The target is the bacterial chaperone NapD.

Target sequence: MNISSAIIYIAPERLDEACAALLRMAGVEIHARSAEGKVVVTLEDDDTNSAADKYVALHGVPGVASVAMVYQFSDDESVDTEEVEA

Starting minibinder: SVRELLRRAMEELRENPGEAAPAMAAALIDLPEDALREFAEATDRGGDAFIEVFERVFPGTLSDEDRREIRRVFRRHPRFARNLREVIEALINN

In silico complex, binder last:
């Protein structure tokens, strides 16, 4: 499983429209948005599209001005889960 | 709101600490650049510094349990701190 984090910059006047489109995209999770048009997302691979494919698709969403990929990781680079020693 | 975003971030810290950086950074999304820089610098210094800045900027939002969990994740999951710094820096630069 590959997960990436990105910041999407959206024209503020189109923010609602663009976020609605993002919510319809499989494997895209919105963590927060600002009135300025910043949106923090994560992108996850699925059987149909990789996170890289989704990064490219994000540029096609109306109102998106830019997308900054912050970091990427794969199953081999997956971070530890909740099973931490006591 | 910050409280709701923090609740979601703390849930992620418990369940998926290595993937929690975007959720934690999301709680900071509305901050001005100078406050985000304080958080970025505090993230490099560790969990106690991060908590100190968080309680100054968002007073009364962290419980004792929240503070313990944040300290634990910073100590046990160094990727969390690195990823958090990167997301905060992206919020500043974009």
């Amino acid at each position: 499983m590959n997960i990436s984090s990105a910041i999407i910059y959206i024209a503020p006047e189109r923010l609602d429209e663009a976020c609605a489109a993002l919510l319809r995209m499989a494997g895209v999770e919105i963590h927060a948005r600002s009135a300025e048009g910043k949106v923090v997302v994560t992108l996850e691979d699925d059987d149909t599209n990789s996170a890289a494919d989704k990064y490219v698709a994000l540029h096609g969403v109306p109102g998106v001005a830019s997308v900054a990929m912050v970091y990427q990781f794969s199953d081999d680079e997956s971070v530890d889960t909740e099973e931490v020693e006591a | 709101s910050v409280r709701e975003l923090l609740r979601r971030a703390m849930e992620e810290l418990r369940e998926n600490p290595g993937e929690a950086a975007p959720a934690m950074a999301a709680a900071l999304i509305d901050l001005p650049e100078d406050a985000l820089r304080e958080f970025a610098e505090a993230t490099d210094r560790g969990g106690d510094a991060f908590i100190e800045v968080f309680e100054r900027v968002f007073p009364g939002t962290l419980s004792d349990e929240d503070r313990r969990e944040i300290r634990r994740v910073f100590r046990r999951h160094p990727r969390f701190a690195r990823n958090l710094r990167e997301v905060i820096e992206a919020l500043i630069n974009n």

All effects on binding are estimated from computed structures, and none has been tested by experiment.

Binder Pro17, in a loop, has no steady target contact, while Ile29 in helix 2 rests against NapD's Ala32, Arg33, Ser34, Lys38 and Val40. What does Pro17→His + Ile29→Trp do?

Prediction: Affinity is expected to be far lower than for the starting design, which is retained. The binder cannot be placed reliably. Tryptophan may crowd the target's strands, but this design does not separate the two mutations.

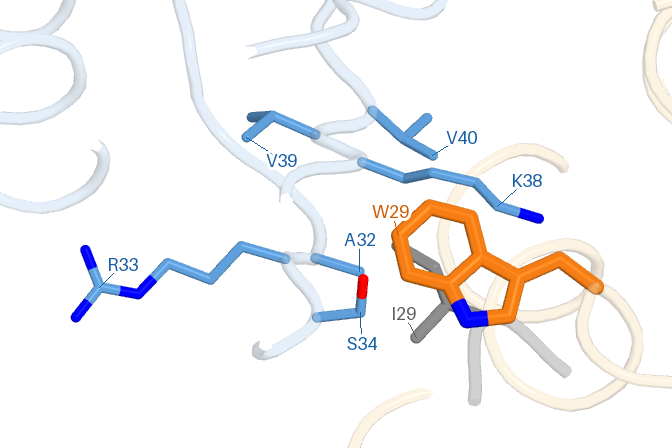
Ile29→Trp, with the old side chain gray, the new one orange, and target Ala32 to Ser34 and Lys38 to Val40 blue. The close-ups each come from a single predicted structure, whose polar contacts are dashed; the description keeps to bonds found in a majority of the models.

Does Asn16→Arg matter, at a binder loop position with no lasting target contact?

Prediction: Computed affinity is about the same, and the mutation is not kept. Arginine finds no steady partner either.

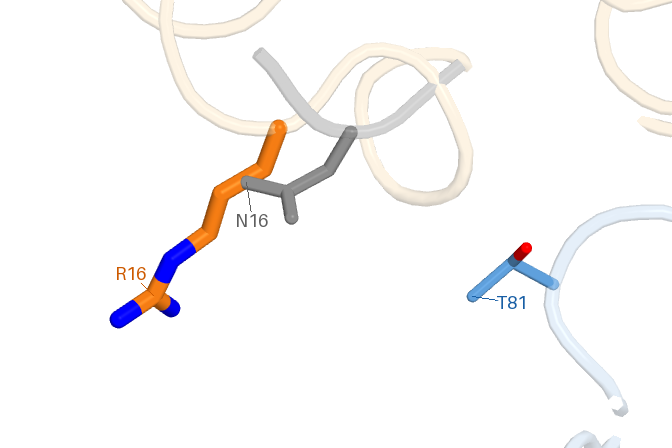
Asn16→Arg, shown with target Thr81.

The binder's loop residue Asp30 grazes target Ser34. What follows when Asp30→Asn removes its charge?

Prediction: Modeled affinity hardly moves, so aspartate stays. Asparagine brushes target Ser34 and Ala35, and the charge seems dispensable here.

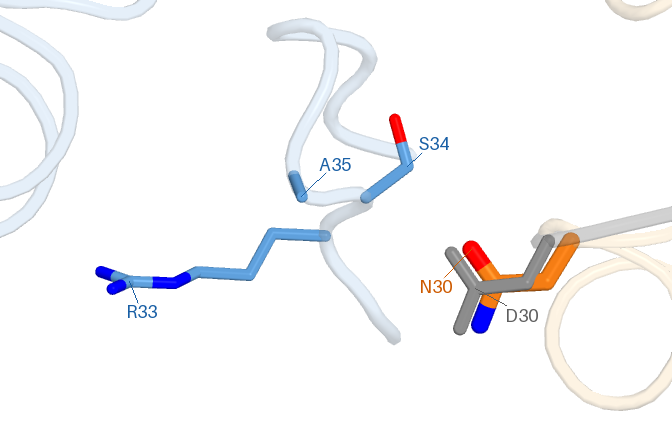
Asp30→Asn beside target Arg33, Ser34 and Ala35.

Arg76, in binder helix 5, lies against target Glu85 and forms a salt bridge with it. How does Arg76→Tyr fare?

Prediction: There is little change in predicted affinity, and the starting design stands. Tyrosine makes no steady target contact, which suggests that the salt bridge contributes little.

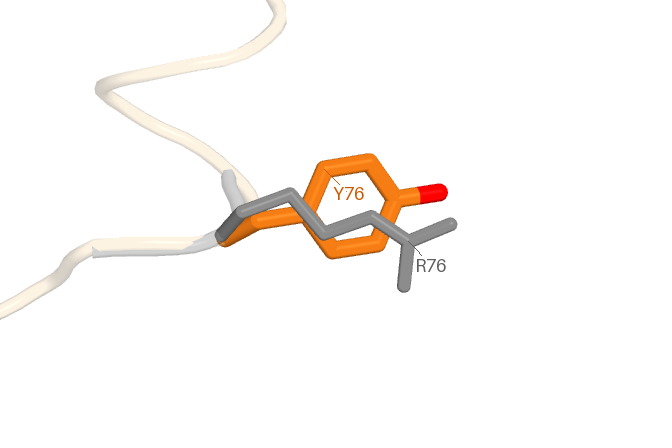
Arg76→Tyr, with the old binder laid onto the new pose.

Leu91, in binder helix 6, touches target Ile7 and has a backbone hydrogen bond to target Lys38. What is the effect of Leu91→Ala?

Prediction: Computed affinity is much lower, so leucine stays. No dependable model of the complex emerges. Alanine is probably too short to supply leucine's hydrophobic packing.

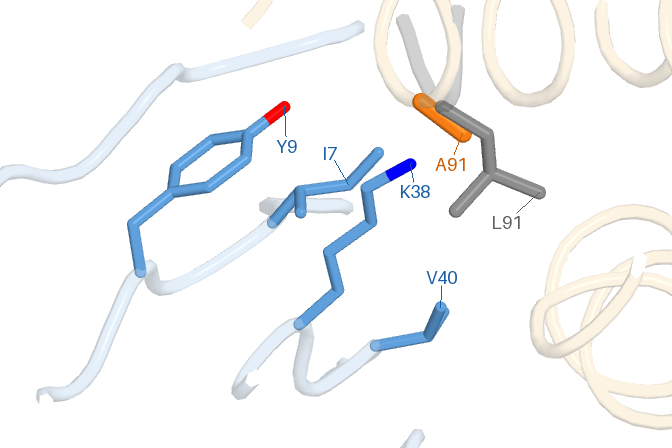
Leu91→Ala with target Ile7, Tyr9, Lys38 and Val40.

Ala23, in binder helix 2, only just reaches target His31. What comes of Ala23→Gln?

Prediction: Expected affinity is essentially unchanged, and the mutation is set aside. Glutamine lies against target His31 and hydrogen-bonds to it, yet these contacts bring no evident gain in this design.

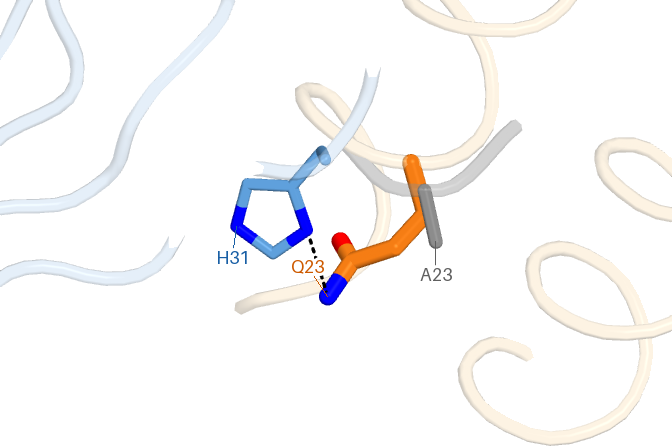
Ala23→Gln next to target His31.

Binder Asn16 lacks a steady target partner, and Glu86 in helix 6 skims target Val70 and Tyr71. How does Asn16→Arg + Glu86→Arg compare with the starting design?

Prediction: Modeled affinity is higher, making this the best design so far. Arg16 still has no steady contact, Arg86 skims the same residues, and binder Ala26 loses its packing with target Ala32, so the contacts do not explain the gain. Since Asn16→Arg alone is neutral, the charge reversal at 86 is the likelier cause, by itself or together with Arg16.

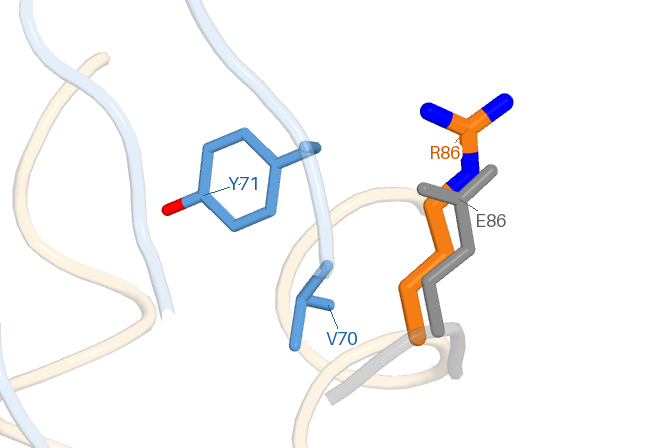
Glu86→Arg near target Val70 and Tyr71.

Binder Asp30 now lightly touches target Arg33, Ser34 and Ala35. What happens with Asp30→Gly?

Prediction: This design has lower predicted affinity and is dropped. Glycine loses those light contacts and may loosen the loop beside binder Ile29. Given that asparagine is tolerated, having a side chain seems to matter more than its charge.

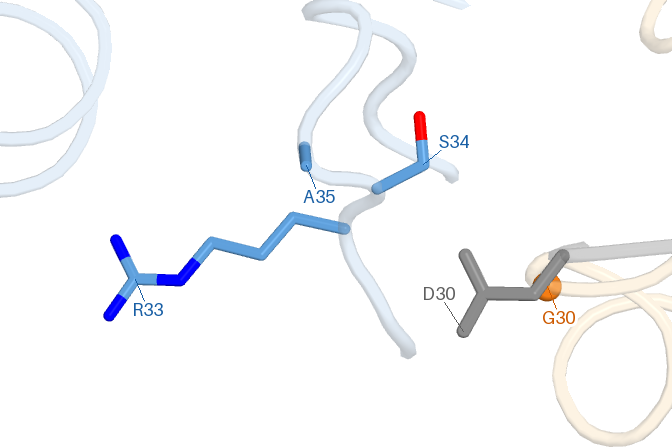
Asp30→Gly with target Arg33, Ser34 and Ala35.

Val87, in binder helix 6, sits against target Val70 and Tyr71. How does the interface respond to Val87→Leu?

Prediction: Computed affinity is higher, and Leu87 is carried forward. Leucine meets target Ser5, Ile7 and Val70, and its longer nonpolar side chain probably covers these strands better. Binder Pro22 gains contact with target Ser5, and binder Arg86 with target Val70. Binder positions 22, 83 and 87 no longer pack against target Tyr71, nor does binder Glu19 against target Phe73.

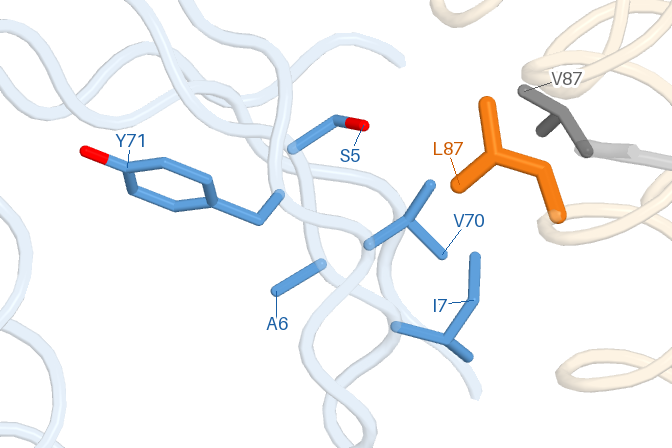
Val87→Leu among target Ser5, Ile7, Val70 and Tyr71.

Binder Leu91 still rests on target Ile7, with its backbone hydrogen bond to target Lys38. What does the aromatic substitution Leu91→Phe bring?

Prediction: Affinity is predicted to be lower, and leucine remains. Phenylalanine keeps those interactions and adds target Val40, but the binder shifts. It regains packing with target Tyr71 while its Pro22, Ile29 and Arg86 lose target Ser5, Val40 and Val70, respectively. The ring seems to fit only at its neighbors' expense.

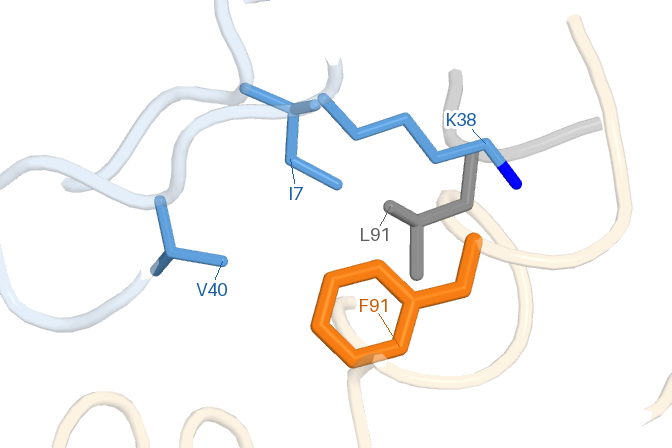
Leu91→Phe beside target Ile7, Lys38 and Val40.

In the best design so far, binder Ala23 still only grazes target His31. What does Ala23→Gln do on this background?

Prediction: Modeled affinity is higher, so Gln23 is kept. It packs against target His31 without the earlier hydrogen bond, and binder Ala26 gains contact with target Val40. The intervening mutations may have seated helix 2 so that the longer side chain is useful: a mutation's value can depend on its background.

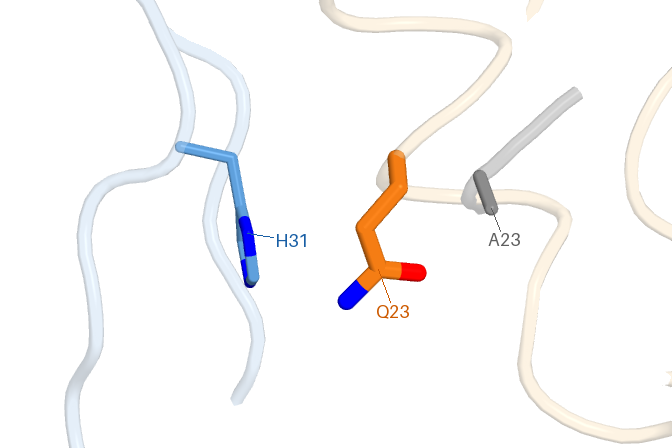
Ala23→Gln with target His31.

Ala27, also in binder helix 2, makes no consistent target contact. Does Ala27→Val change anything?

Prediction: Expected affinity stays level, and alanine is retained. Valine does not engage NapD either. Binder Ala26 loses its contact with target Val40, so that contact alone seems not to be decisive.

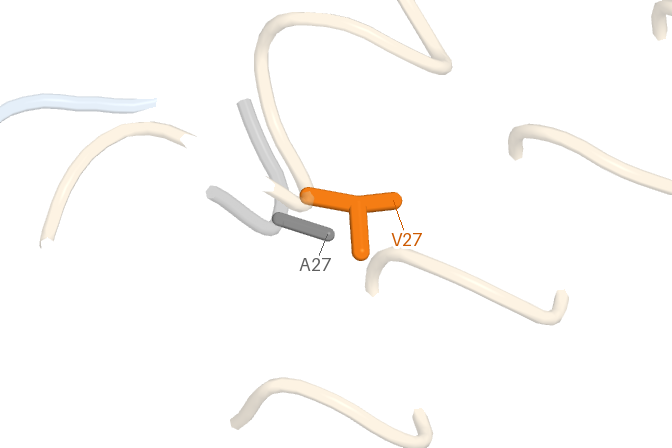
A close-up of Ala27→Val.

Binder Ile29 lies against target Ala32, Arg33, Ser34, Lys38 and Val40. How does Ile29→Trp fare on its own?

Prediction: Computed affinity is far lower, and isoleucine stays. Tryptophan keeps those partners, adding target Val39 and a backbone hydrogen bond to target Lys38, which also forms a salt bridge with binder Asp30. However, binder Leu5, Pro22 and Gln23 lose target Ala32, Thr42 and His31, respectively. The bulky ring likely props the neighboring surfaces apart, outweighing its local gains.

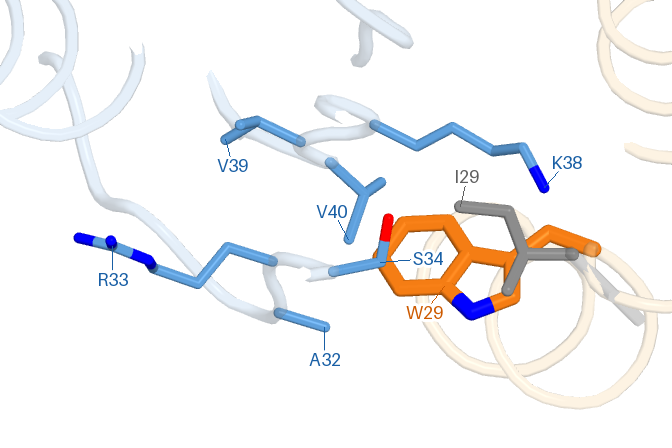
Ile29→Trp with target Ala32 to Ser34 and Lys38 to Val40, the old binder laid onto the new pose.

The binder's loop residue Glu19 brushes target Gln72, and its Leu87 covers target Ser5, Ile7 and Val70. What results from Glu19→Gln + Leu87→Asn?

Prediction: The pair gives much lower modeled affinity and is discarded. Gln19 touches target Ser74, while Asn87 hydrogen-bonds to target Ser5 and keeps Val70 but loses Ile7. The binder shifts, and its Asn83 leaves target Val70. A polar amide on a largely nonpolar patch is a plausible cause, though neither mutation is tested alone.

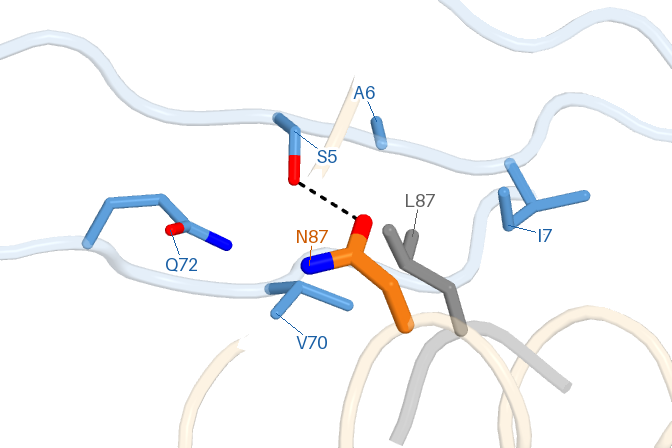
Leu87→Asn among target Ser5, Ile7, Val70 and Gln72.

Glu11, in binder helix 1, has no steady target contact, while Ile29 spans target Ala32 to Ser34, Lys38 and Val40. What about Glu11→Arg + Ile29→Val?

Prediction: Little changes in computed affinity, and neither mutation is kept. Arg11 finds no lasting partner. Valine gives up only target Ser34, which binder Asp30 picks up, perhaps compensating for the shorter side chain.

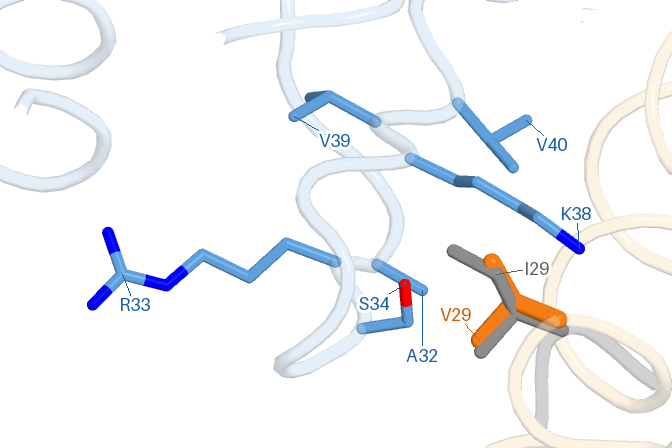
Ile29→Val facing target Ala32 to Ser34 and Lys38 to Val40.

Against those same target residues, binder Ile29→Leu alters branching but not size. What is the outcome?

Prediction: Affinity is expected to be comparable, so isoleucine remains. Leucine keeps the same partners, suggesting that branching matters little. Binder Arg79 gains contact with target Gln72 and a salt bridge to target Asp80, without evident benefit.

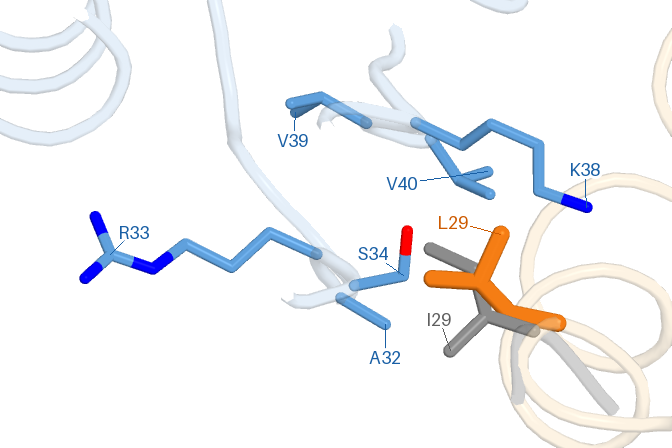
Ile29→Leu against target Ala32 to Ser34 and Lys38 to Val40.

Arg79, in binder helix 6, makes glancing contact with target Asp75. What does Arg79→Gln do?

Prediction: Modeled affinity is about the same, and arginine is retained. Glutamine has no steady target contact, so the nearby opposite charge probably adds little.

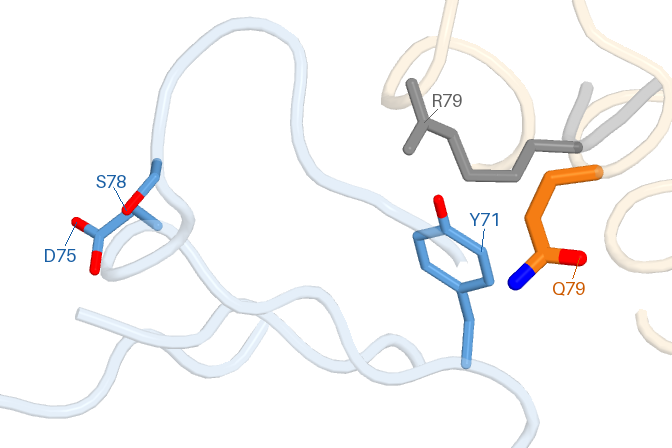
Arg79→Gln with target Tyr71, Asp75 and Ser78.

The best design overall carries Asn16→Arg + Ala23→Gln + Glu86→Arg + Val87→Leu, and its predicted affinity is far higher than that of the start, with a confidently modeled interface.

Final sequence: SVRELLRRAMEELRERPGEAAPQMAAALIDLPEDALREFAEATDRGGDAFIEVFERVFPGTLSDEDRREIRRVFRRHPRFARNLRRLIEALINN

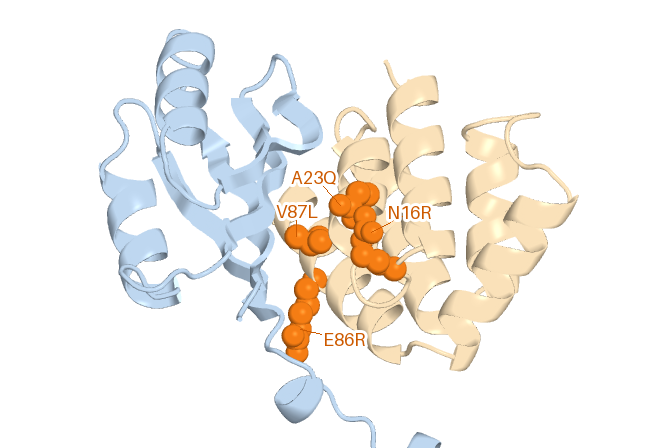
The final complex, with NapD pale blue, the binder pale orange, and side chains that differ from the start as orange spheres.

The predictions favor a binder that lays helices 2 and 6 across NapD's strands, anchored by medium-sized aliphatic side chains. Binder position 29, facing target Ala32 to Ser34, Lys38 and Val40, accepts isoleucine, leucine and apparently valine. Leucine is the best of the residues tried at 87, over target Ser5, Ile7 and Val70, and at 91, against target Ile7. Around this core, the models favor binder Gln23 against target His31 once the other retained mutations are present, Arg86 (tested only alongside Arg16), and aspartate or asparagine at 30.

They disfavor tryptophan at 29, alanine or phenylalanine at 91, glycine at 30, and probably a polar side chain at 87. Salt bridges from binder positions 76 and 79 to NapD's acidic C-terminal stretch bring little predicted benefit, so a close fit across the strands appears to be the priority.